A binder for this SnoaL-like domain-containing protein has to satisfy a chemically mixed surface. Tryptophan, leucine and proline offer nonpolar patches to cover, but they lie among charged side chains that need either water or a polar partner.

Target sequence: MAAFDPTQYTALIRRYFDACNEADYDKLVSCFTPDAVHYFPAGLPDIPWRGASTIARKWQWCVAELGSRWTIEKILVSHDSHEAVIEWTHWKTKLGTALRGDEWYVFDQDSCRIKEIRAYYAAPADKTVAINEIVEFDYAGRGYHLEPQA

Starting minibinder, 85 residues: SDDDDDDLEWFSDIDENNILLTVEVKSGNEYKVIIETDPSLGTKNVYIYYKGSPKPLVKFSFPMSSSTNDIYDKIRKVIRELDKQ

Predicted complex (target, then binder):
């Protein structure tokens, strides 16, 4: 039985976040199957995002309009099922706000590309704080990012 | 009808009580939309701007209880009408 690369999906997720932070359209598209879908919680008129090109354009807009930056906080991979779950932070630097969340990944085994993302957000926004995150969790002590990376 | 959705591309984010939208029309025009929730008035207030303009082209309101789909449906219709200029 041929050995698999246990780091392939972790590397793909990190490449994807690099592409988001760079707002690099071609790099973003290359991370996804052409028909990939990114699912979101309800409330916005343009979700889910269907197709690699749509996903790429949407993230480019976030960088341009919101000053978006993203950090990965944790990655867990299931190679047997070709899935992952991560924790992330979306830093909206032009707004001075941030949102913590997590998301699930489904990979296409043959192409080693993302075919599905399902995103979930931290609890409802608290207007008195700049970072929307879970309550009484020691982010600093757990090694989470406290600001976007330069 | 809303079945003809090829003429608009939407970009969106939620920030506190506001929803921020950019709507690109097939014509090449771009509109910015702010949906502001105002608990003191009990309304959601919609402001539609042409890109780069400091003043809204259109203002209108909904009761806070209004469905999100109804609000987006009206925004879609208004932008289509504005873009026929």
């Amino acid at each position: 039985m041929a050995a698999f690369d246990p780091t392939q999906y972790t590397a793909l997720i990190r490449r994807y976040f690099d592409a988001c932070n760079e707002a690099d359209y071609d790099k973003l598209v290359s991370c996804f199957t052409p028909d990939a879908v990114h699912y979101f919680p309800a409330g916005l008129p343009d979700i889910p995002w269907r197709g690699a090109s749509t996903i790429a354009r949407k993230w480019q807009w976030c960088v341009a309009e919101l000053g978006s930056r993203w950090t990965i906080e944790k990655i867990l991979v299931s190679h047997d099922s070709h899935e992952a779950v991560i924790e992330w932070t979306h830093w909206k630097t032009k707004l001075g706000t941030a949102l913590r969340g997590d998301e699930w990944y489904v990979f296409d085994q043959d192409s080693c590309r993302i075919k599905e993302i399902r995103a979930y957000y931290a609890a409802p926004a608290d207007k008195t704080v700049a970072i929307n995150e879970i309550v009484e969790f020691d982010y600093a002590g757990r090694g989470y990012h406290l600001e976007p990376q330069a | 009808s809303d079945d003809d959705d090829d003429d608009l591309e939407w970009f969106s984010d939620i920030d506190e009580n506001n929803i921020l939208l950019t709507v690109e029309v097939k014509s090449g025009n771009e509109y910015k939309v702010i949906i502001e929730t105002d608990p003191s008035l009990g309304t959601k207030n919609v402001y539609i701007y042409y890109k780069g303009s400091p003043k809204p082209l259109v203002k209108f309101s909904f009761p806070m209880s209004s469905s999100t789909n109804d609000i987006y449906d009206k925004i879609r219709k208004v932008i289509r009408e504005l873009d026929k200029q």

Nothing here is measured in a laboratory: the structures are predicted, and each effect is judged from the computed interface. The binder meets the target mainly through its first strand, helped by the next two strands and a helix. Each variant is made from, and compared with, the best design so far, called the parent.

## Variant 1: S12P/E16L

S12P/E16L is predicted to weaken binding greatly. In the parent, first-strand S12 lies against target L44 and hydrogen-bonds to target D46, while loop residue E16 grazes target K127. The variant cannot be placed reliably. Proline removes the hydroxyl and may distort the strand, though its effect is inseparable from that of E16L. Neither is kept.

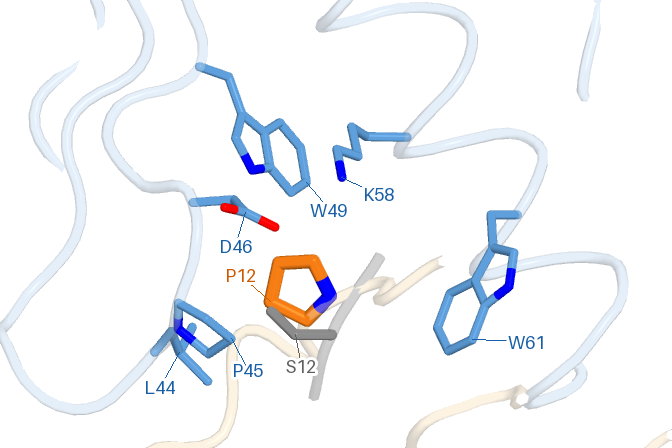
S12P near target L44, P45 and D46, with the old side chain gray, the new one orange and target residues blue. Throughout, dashed lines are the polar contacts of just the one model drawn; the discussion ignores those that don't recur across predictions.

## Variant 2: D13K/L21S

Together, D13K and L21S are predicted to weaken binding, so the parent stays. Binder D13, on the first strand, contacts target W61 and L66 and forms a salt bridge with target K92; second-strand L21 rests on target P45. The new contacts are uncertain, but lysine could repel K92, and serine offers the proline less nonpolar surface.

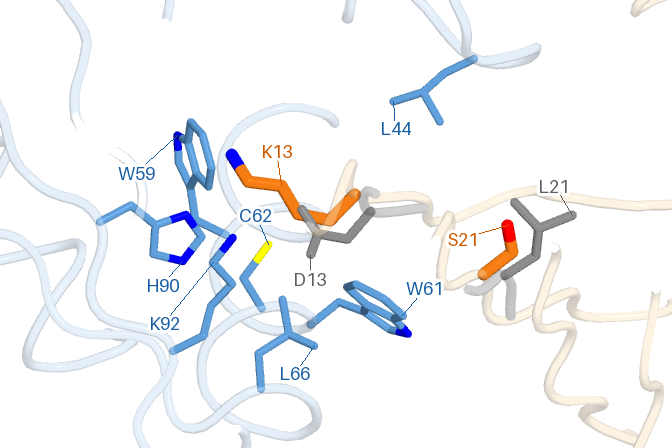
D13K/L21S with target L44, W61, L66 and K92.

## Variant 3: F11L/L20V

The pair F11L/L20V is predicted to weaken binding sharply and is dropped. Binder F11, on the first strand, nestles against target R57, K58 and W61, whereas second-strand L20 only brushes target W61, L66 and L95. No dependable arrangement emerges. Leucine may be a poor replacement for the flat ring, although L20V could also contribute.

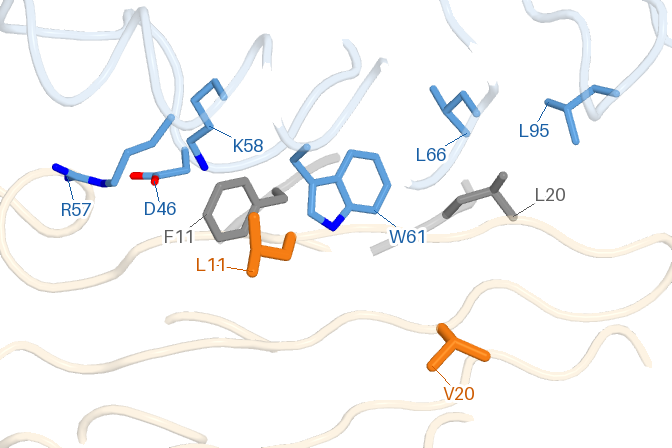
F11L/L20V among target R57, K58, W61, L66 and L95.

## Variant 4: K32R

K32R leaves predicted binding about the same. At this third-strand position, lysine and arginine both form a salt bridge with target E65, suggesting that either positive group serves. The parent keeps lysine.

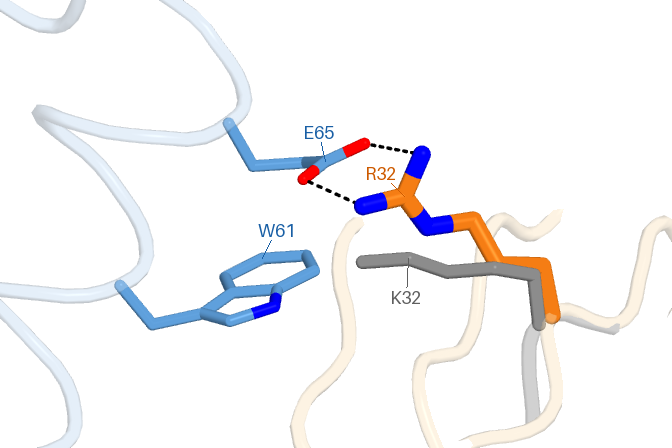
K32R beside target W61 and E65.

## Variant 5: E9Q/S12F

With E9Q/S12F, binding is predicted to weaken greatly. The parent's first strand pairs E9 with target R57 and S12 with target D46; the variant has no trustworthy placement. Glutamine gives up the charge of a salt bridge, and phenylalanine replaces a small hydrogen-bond donor with a bulky ring. Either could be responsible, and both are discarded.

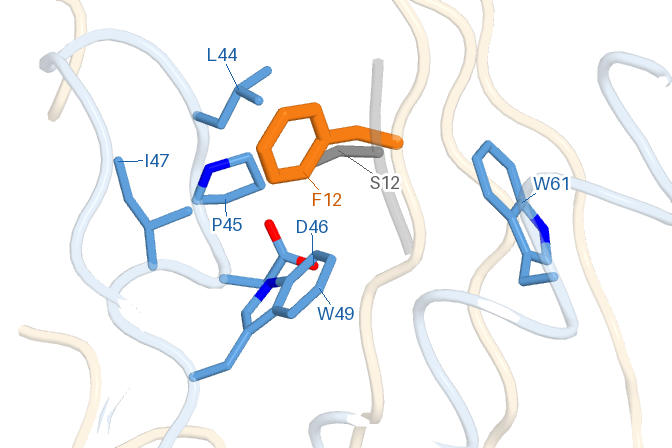
S12F laid onto the parent's pose, near target L44, P45 and D46.

## Variant 6: T68L/E81K

T68L/E81K is predicted to strengthen binding greatly and becomes the parent. Both positions lie in the binder's helix. T68 scarcely reaches target G43, but leucine settles against it, plausibly covering backbone that glycine leaves exposed. Binder D15 and E16 also gain contact with target T97. Position 81 has no lasting target contact before or after, so leucine is the likelier contributor, but the pair does not isolate it.

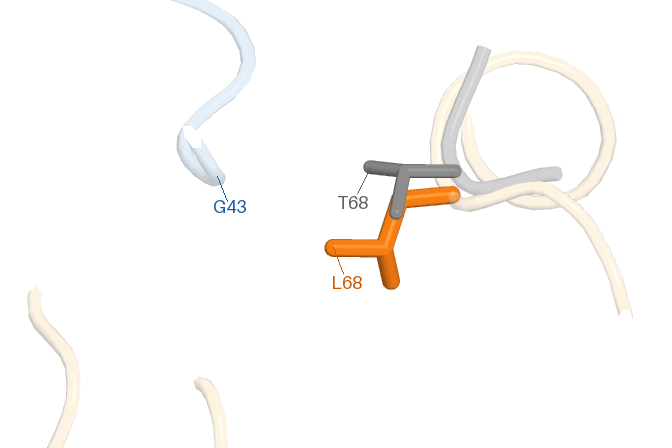
T68L next to target G43.

## Variant 7: D13A

Predicted binding is essentially unchanged by D13A, which is not adopted. The binder's alanine still touches target W61 but loses the contact with target L66 and the salt bridge to target K92. That bridge may barely repay the cost of taking its charges out of water.

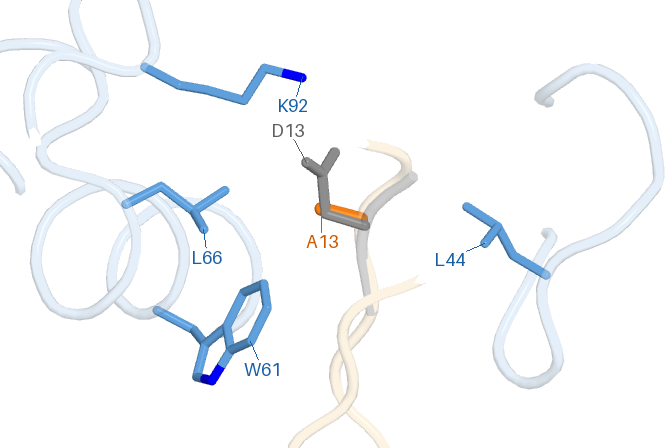
D13A with target L44, W61, L66 and K92.

## Variant 8: F11E

F11E is predicted to weaken binding severely and is rejected. The binder loses the ring that lies against target R57, K58 and W61, and its position becomes uncertain. Despite two positive neighbors, glutamate does not compensate. This patch apparently needs nonpolar contact with the tryptophan and the hydrocarbon stems of arginine and lysine.

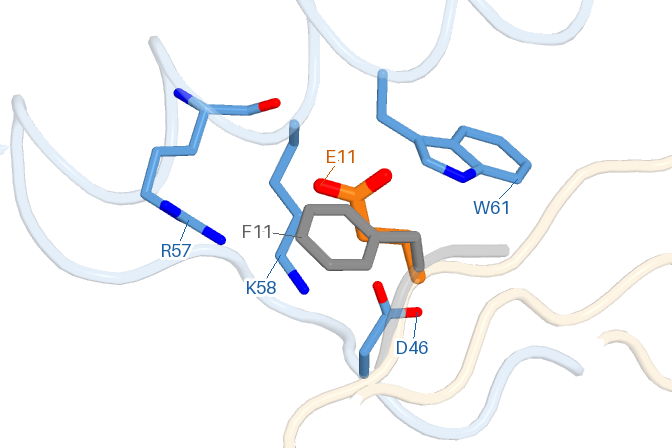
F11E laid onto the parent's pose, beside target R57, K58 and W61.

## Variant 9: W10K/K32R

Combining W10K with K32R is predicted to weaken binding greatly, and the parent stands. First-strand W10 covers target P45 and D46 and makes a backbone hydrogen bond to target K58, while binder K32 pairs with target E65. The variant's contacts are unresolved. Since K32R alone is neutral in the earlier parent, losing the broad indole ring is the probable cause.

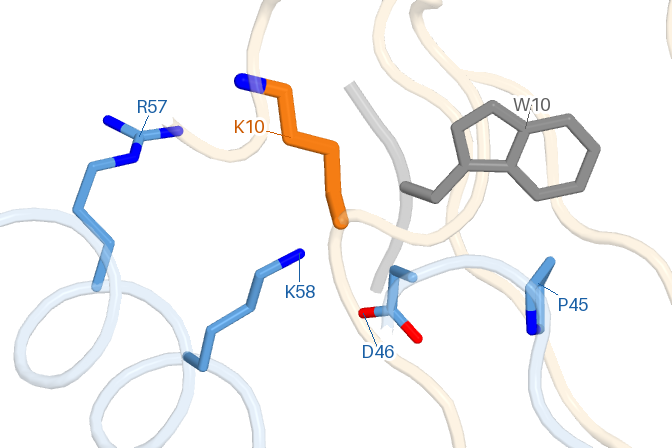
W10K laid onto the parent's pose, near target P45, D46 and K58.

## Variant 10: F11W/L20A

F11W/L20A is predicted to weaken binding substantially and is set aside. No reliable complex is found. Tryptophan may be too large for the place binder F11 occupies against target R57, K58 and W61. Alternatively, shortening binder L20, a marginal target contact, may loosen the binder's own packing.

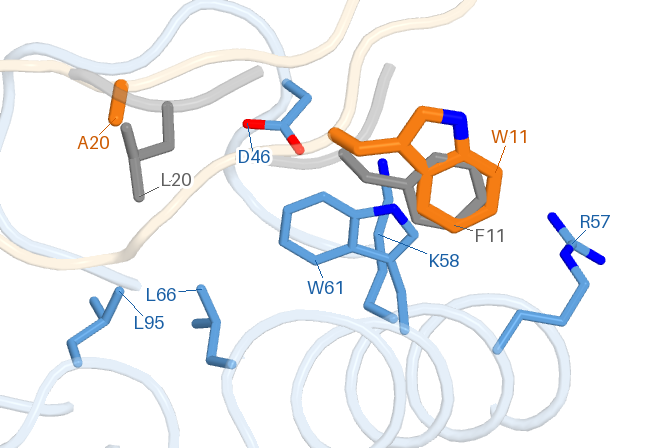
F11W/L20A among target R57, K58, W61, L66 and L95.

## Variant 11: S12L/Y72S

For S12L/Y72S, binding is predicted to weaken greatly, so neither is retained. Binder S12 touches target L44 and P45 and hydrogen-bonds to target D46. From the binder's helix, Y72 covers the same nonpolar pair and hydrogen-bonds to the backbone of target G43. The new geometry is uncertain, but leucine lacks a hydroxyl, and serine is probably too short to replace tyrosine.

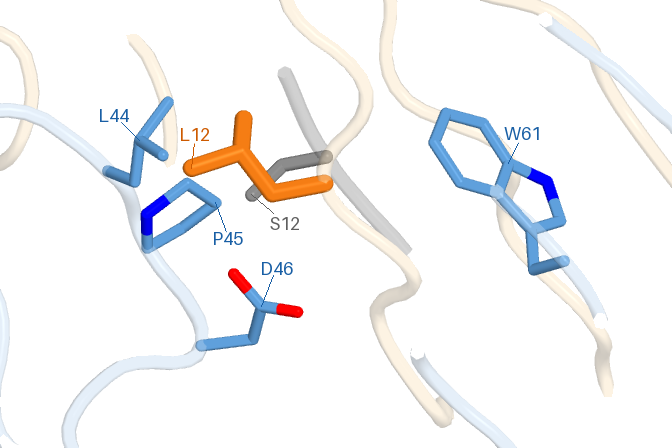
S12L laid onto the parent's pose, near target L44, P45 and D46.

## Variant 12: F11T/D15W

The substitutions F11T/D15W are predicted to weaken binding sharply and are dropped. In the parent, first-strand D15 touches target L95 and T97, hydrogen-bonding to the latter. The variant finds no convincing position. Removing the F11 ring from target R57, K58 and W61 could suffice, though the added tryptophan may also crowd the site.

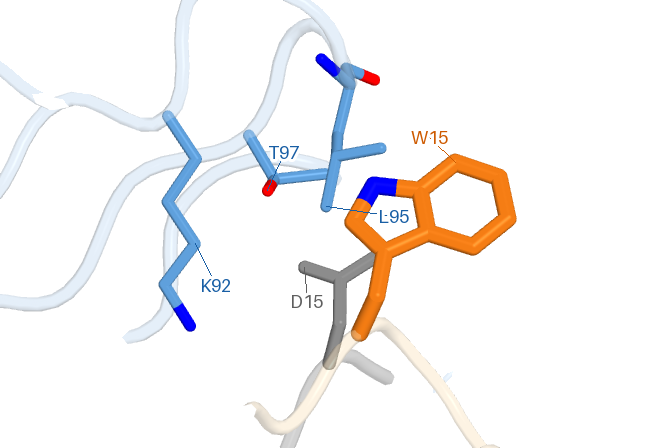
D15W laid onto the parent's pose, with target K92, L95 and T97.

## Variant 13: D13A/S66T

D13A/S66T has little effect on predicted binding and is not carried forward. Binder A13 again keeps target W61 while losing target L66 and K92, and loop position 66 makes no persistent contact as either residue. Binder F11 also loses contact with target R57, without evident net cost.

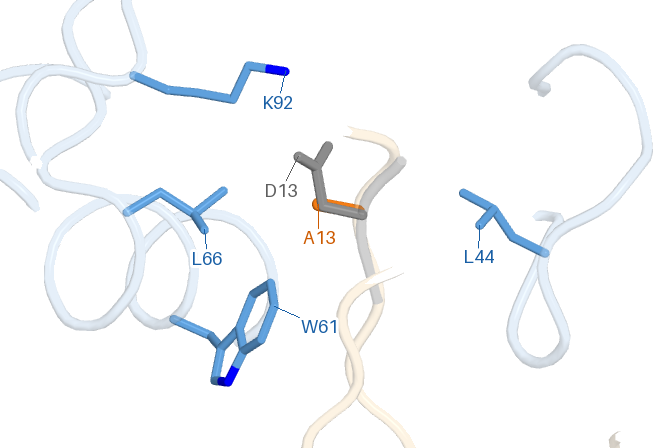
D13A near target L44, W61, L66 and K92.

## Variant 14: E16G

E16G is predicted to strengthen binding and enters the parent. This binder loop residue gives up contact with target T97 and, as glycine, merely skims target K127 and T128. Binder D15 also loses its contact and hydrogen bond with T97. These losses do not explain the gain; glycine may let the loop turn with less strain.

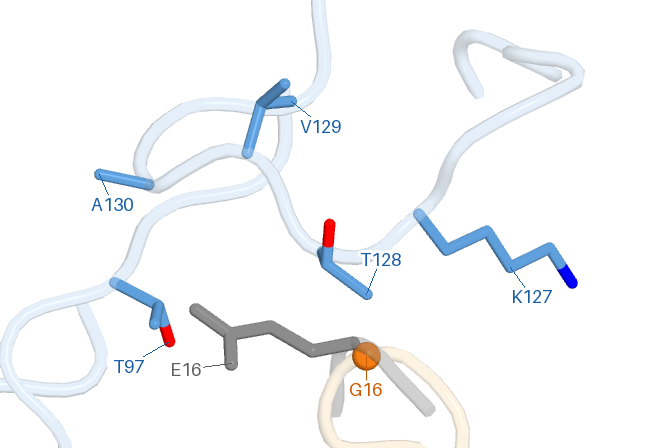
E16G with target T97, K127 and T128.

## Variant 15: L21I/I35V

With L21I/I35V, binding is predicted to strengthen, and both pass into the parent. Binder I21 rests on target P45 as leucine did, third-strand position 35 has no consistent target contact either way, and binder S12 loses contact with target L44. The contacts offer no clear explanation. Beta-branched isoleucine may suit the second strand, but neither substitution can be credited alone.

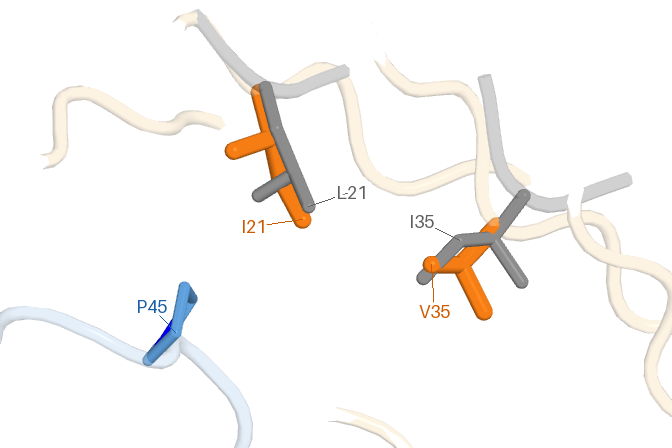
L21I/I35V with target P45.

## Variant 16: M64L

M64L is predicted to leave binding much as it is. Neither nonpolar residue at this binder loop position engages the target steadily, which may explain the indifference. Methionine stays.

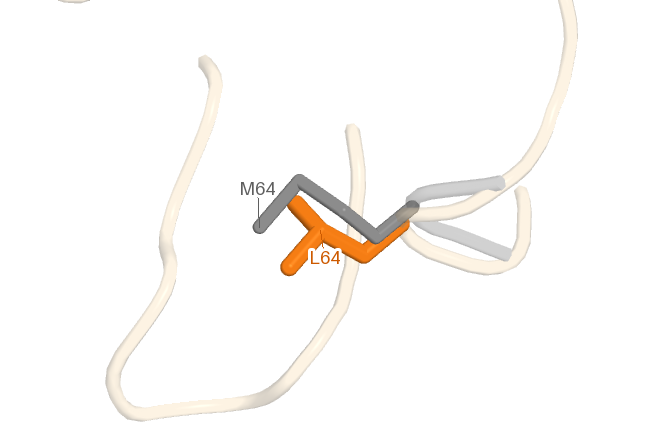
M64L, with no target residue close enough to draw.

## Variant 17: Y47W/Y50R

Predicted binding holds about level with Y47W/Y50R. Both positions lie on the binder's fourth strand and lack sustained target contacts before and after. The parent is unchanged.

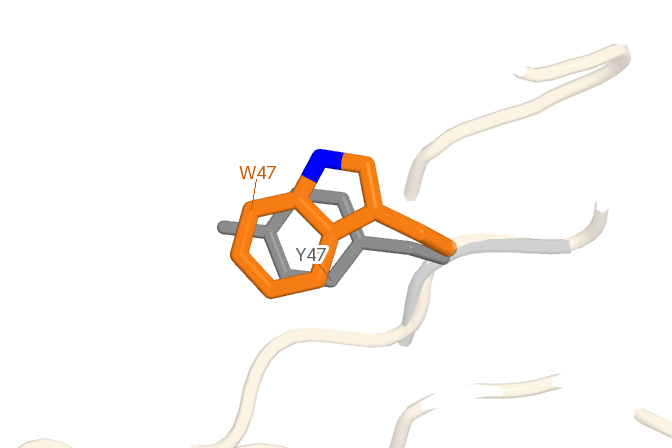
Y47W, with no target residue near enough to show.

## The design and its interface

The best design carries E16G/L21I/I35V/T68L/E81K and is predicted to bind far more strongly than the start, through a confidently modelled interface.

Final sequence: SDDDDDDLEWFSDIDGNNILITVEVKSGNEYKVIVETDPSLGTKNVYIYYKGSPKPLVKFSFPMSSSLNDIYDKIRKVIRKLDKQ

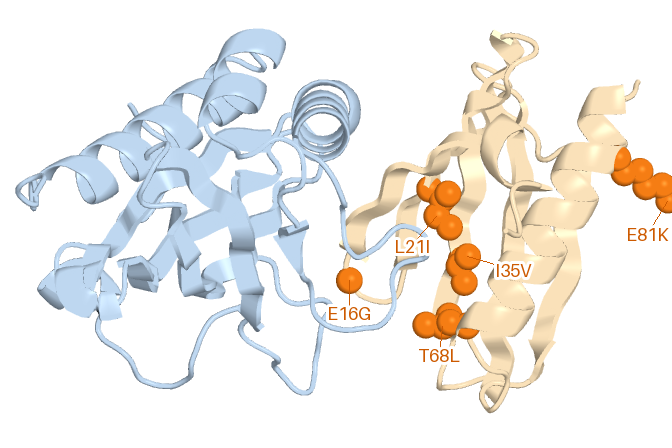
The final complex, with the target pale blue, the binder pale orange and side chains that differ from the start as orange spheres.

The predictions favor a binder whose first strand presents W10 to target P45 and D46, F11 to target R57, K58 and W61, and a small hydrogen-bonding S12 to target D46. Binder I21, L68 and Y72 add nonpolar cover across the target's G43 to P45 loop, and glycine suits binder position 16. Binder T22 hydrogen-bonds to target W61, and I14 makes a backbone hydrogen bond with target K92, though neither position is varied.

Complementary charges complete the modelled interface: binder E9 and E24 meet target R57, and lysine or arginine at binder position 32 meets target E65. The salt bridge from binder D13 appears dispensable. The clearest substitution to avoid is F11E. With less certainty, because the evidence comes from paired substitutions, the predictions also disfavor other replacements of F11, loss of the W10 or Y72 rings, proline or bulky residues at binder position 12, and a lysine facing target K92.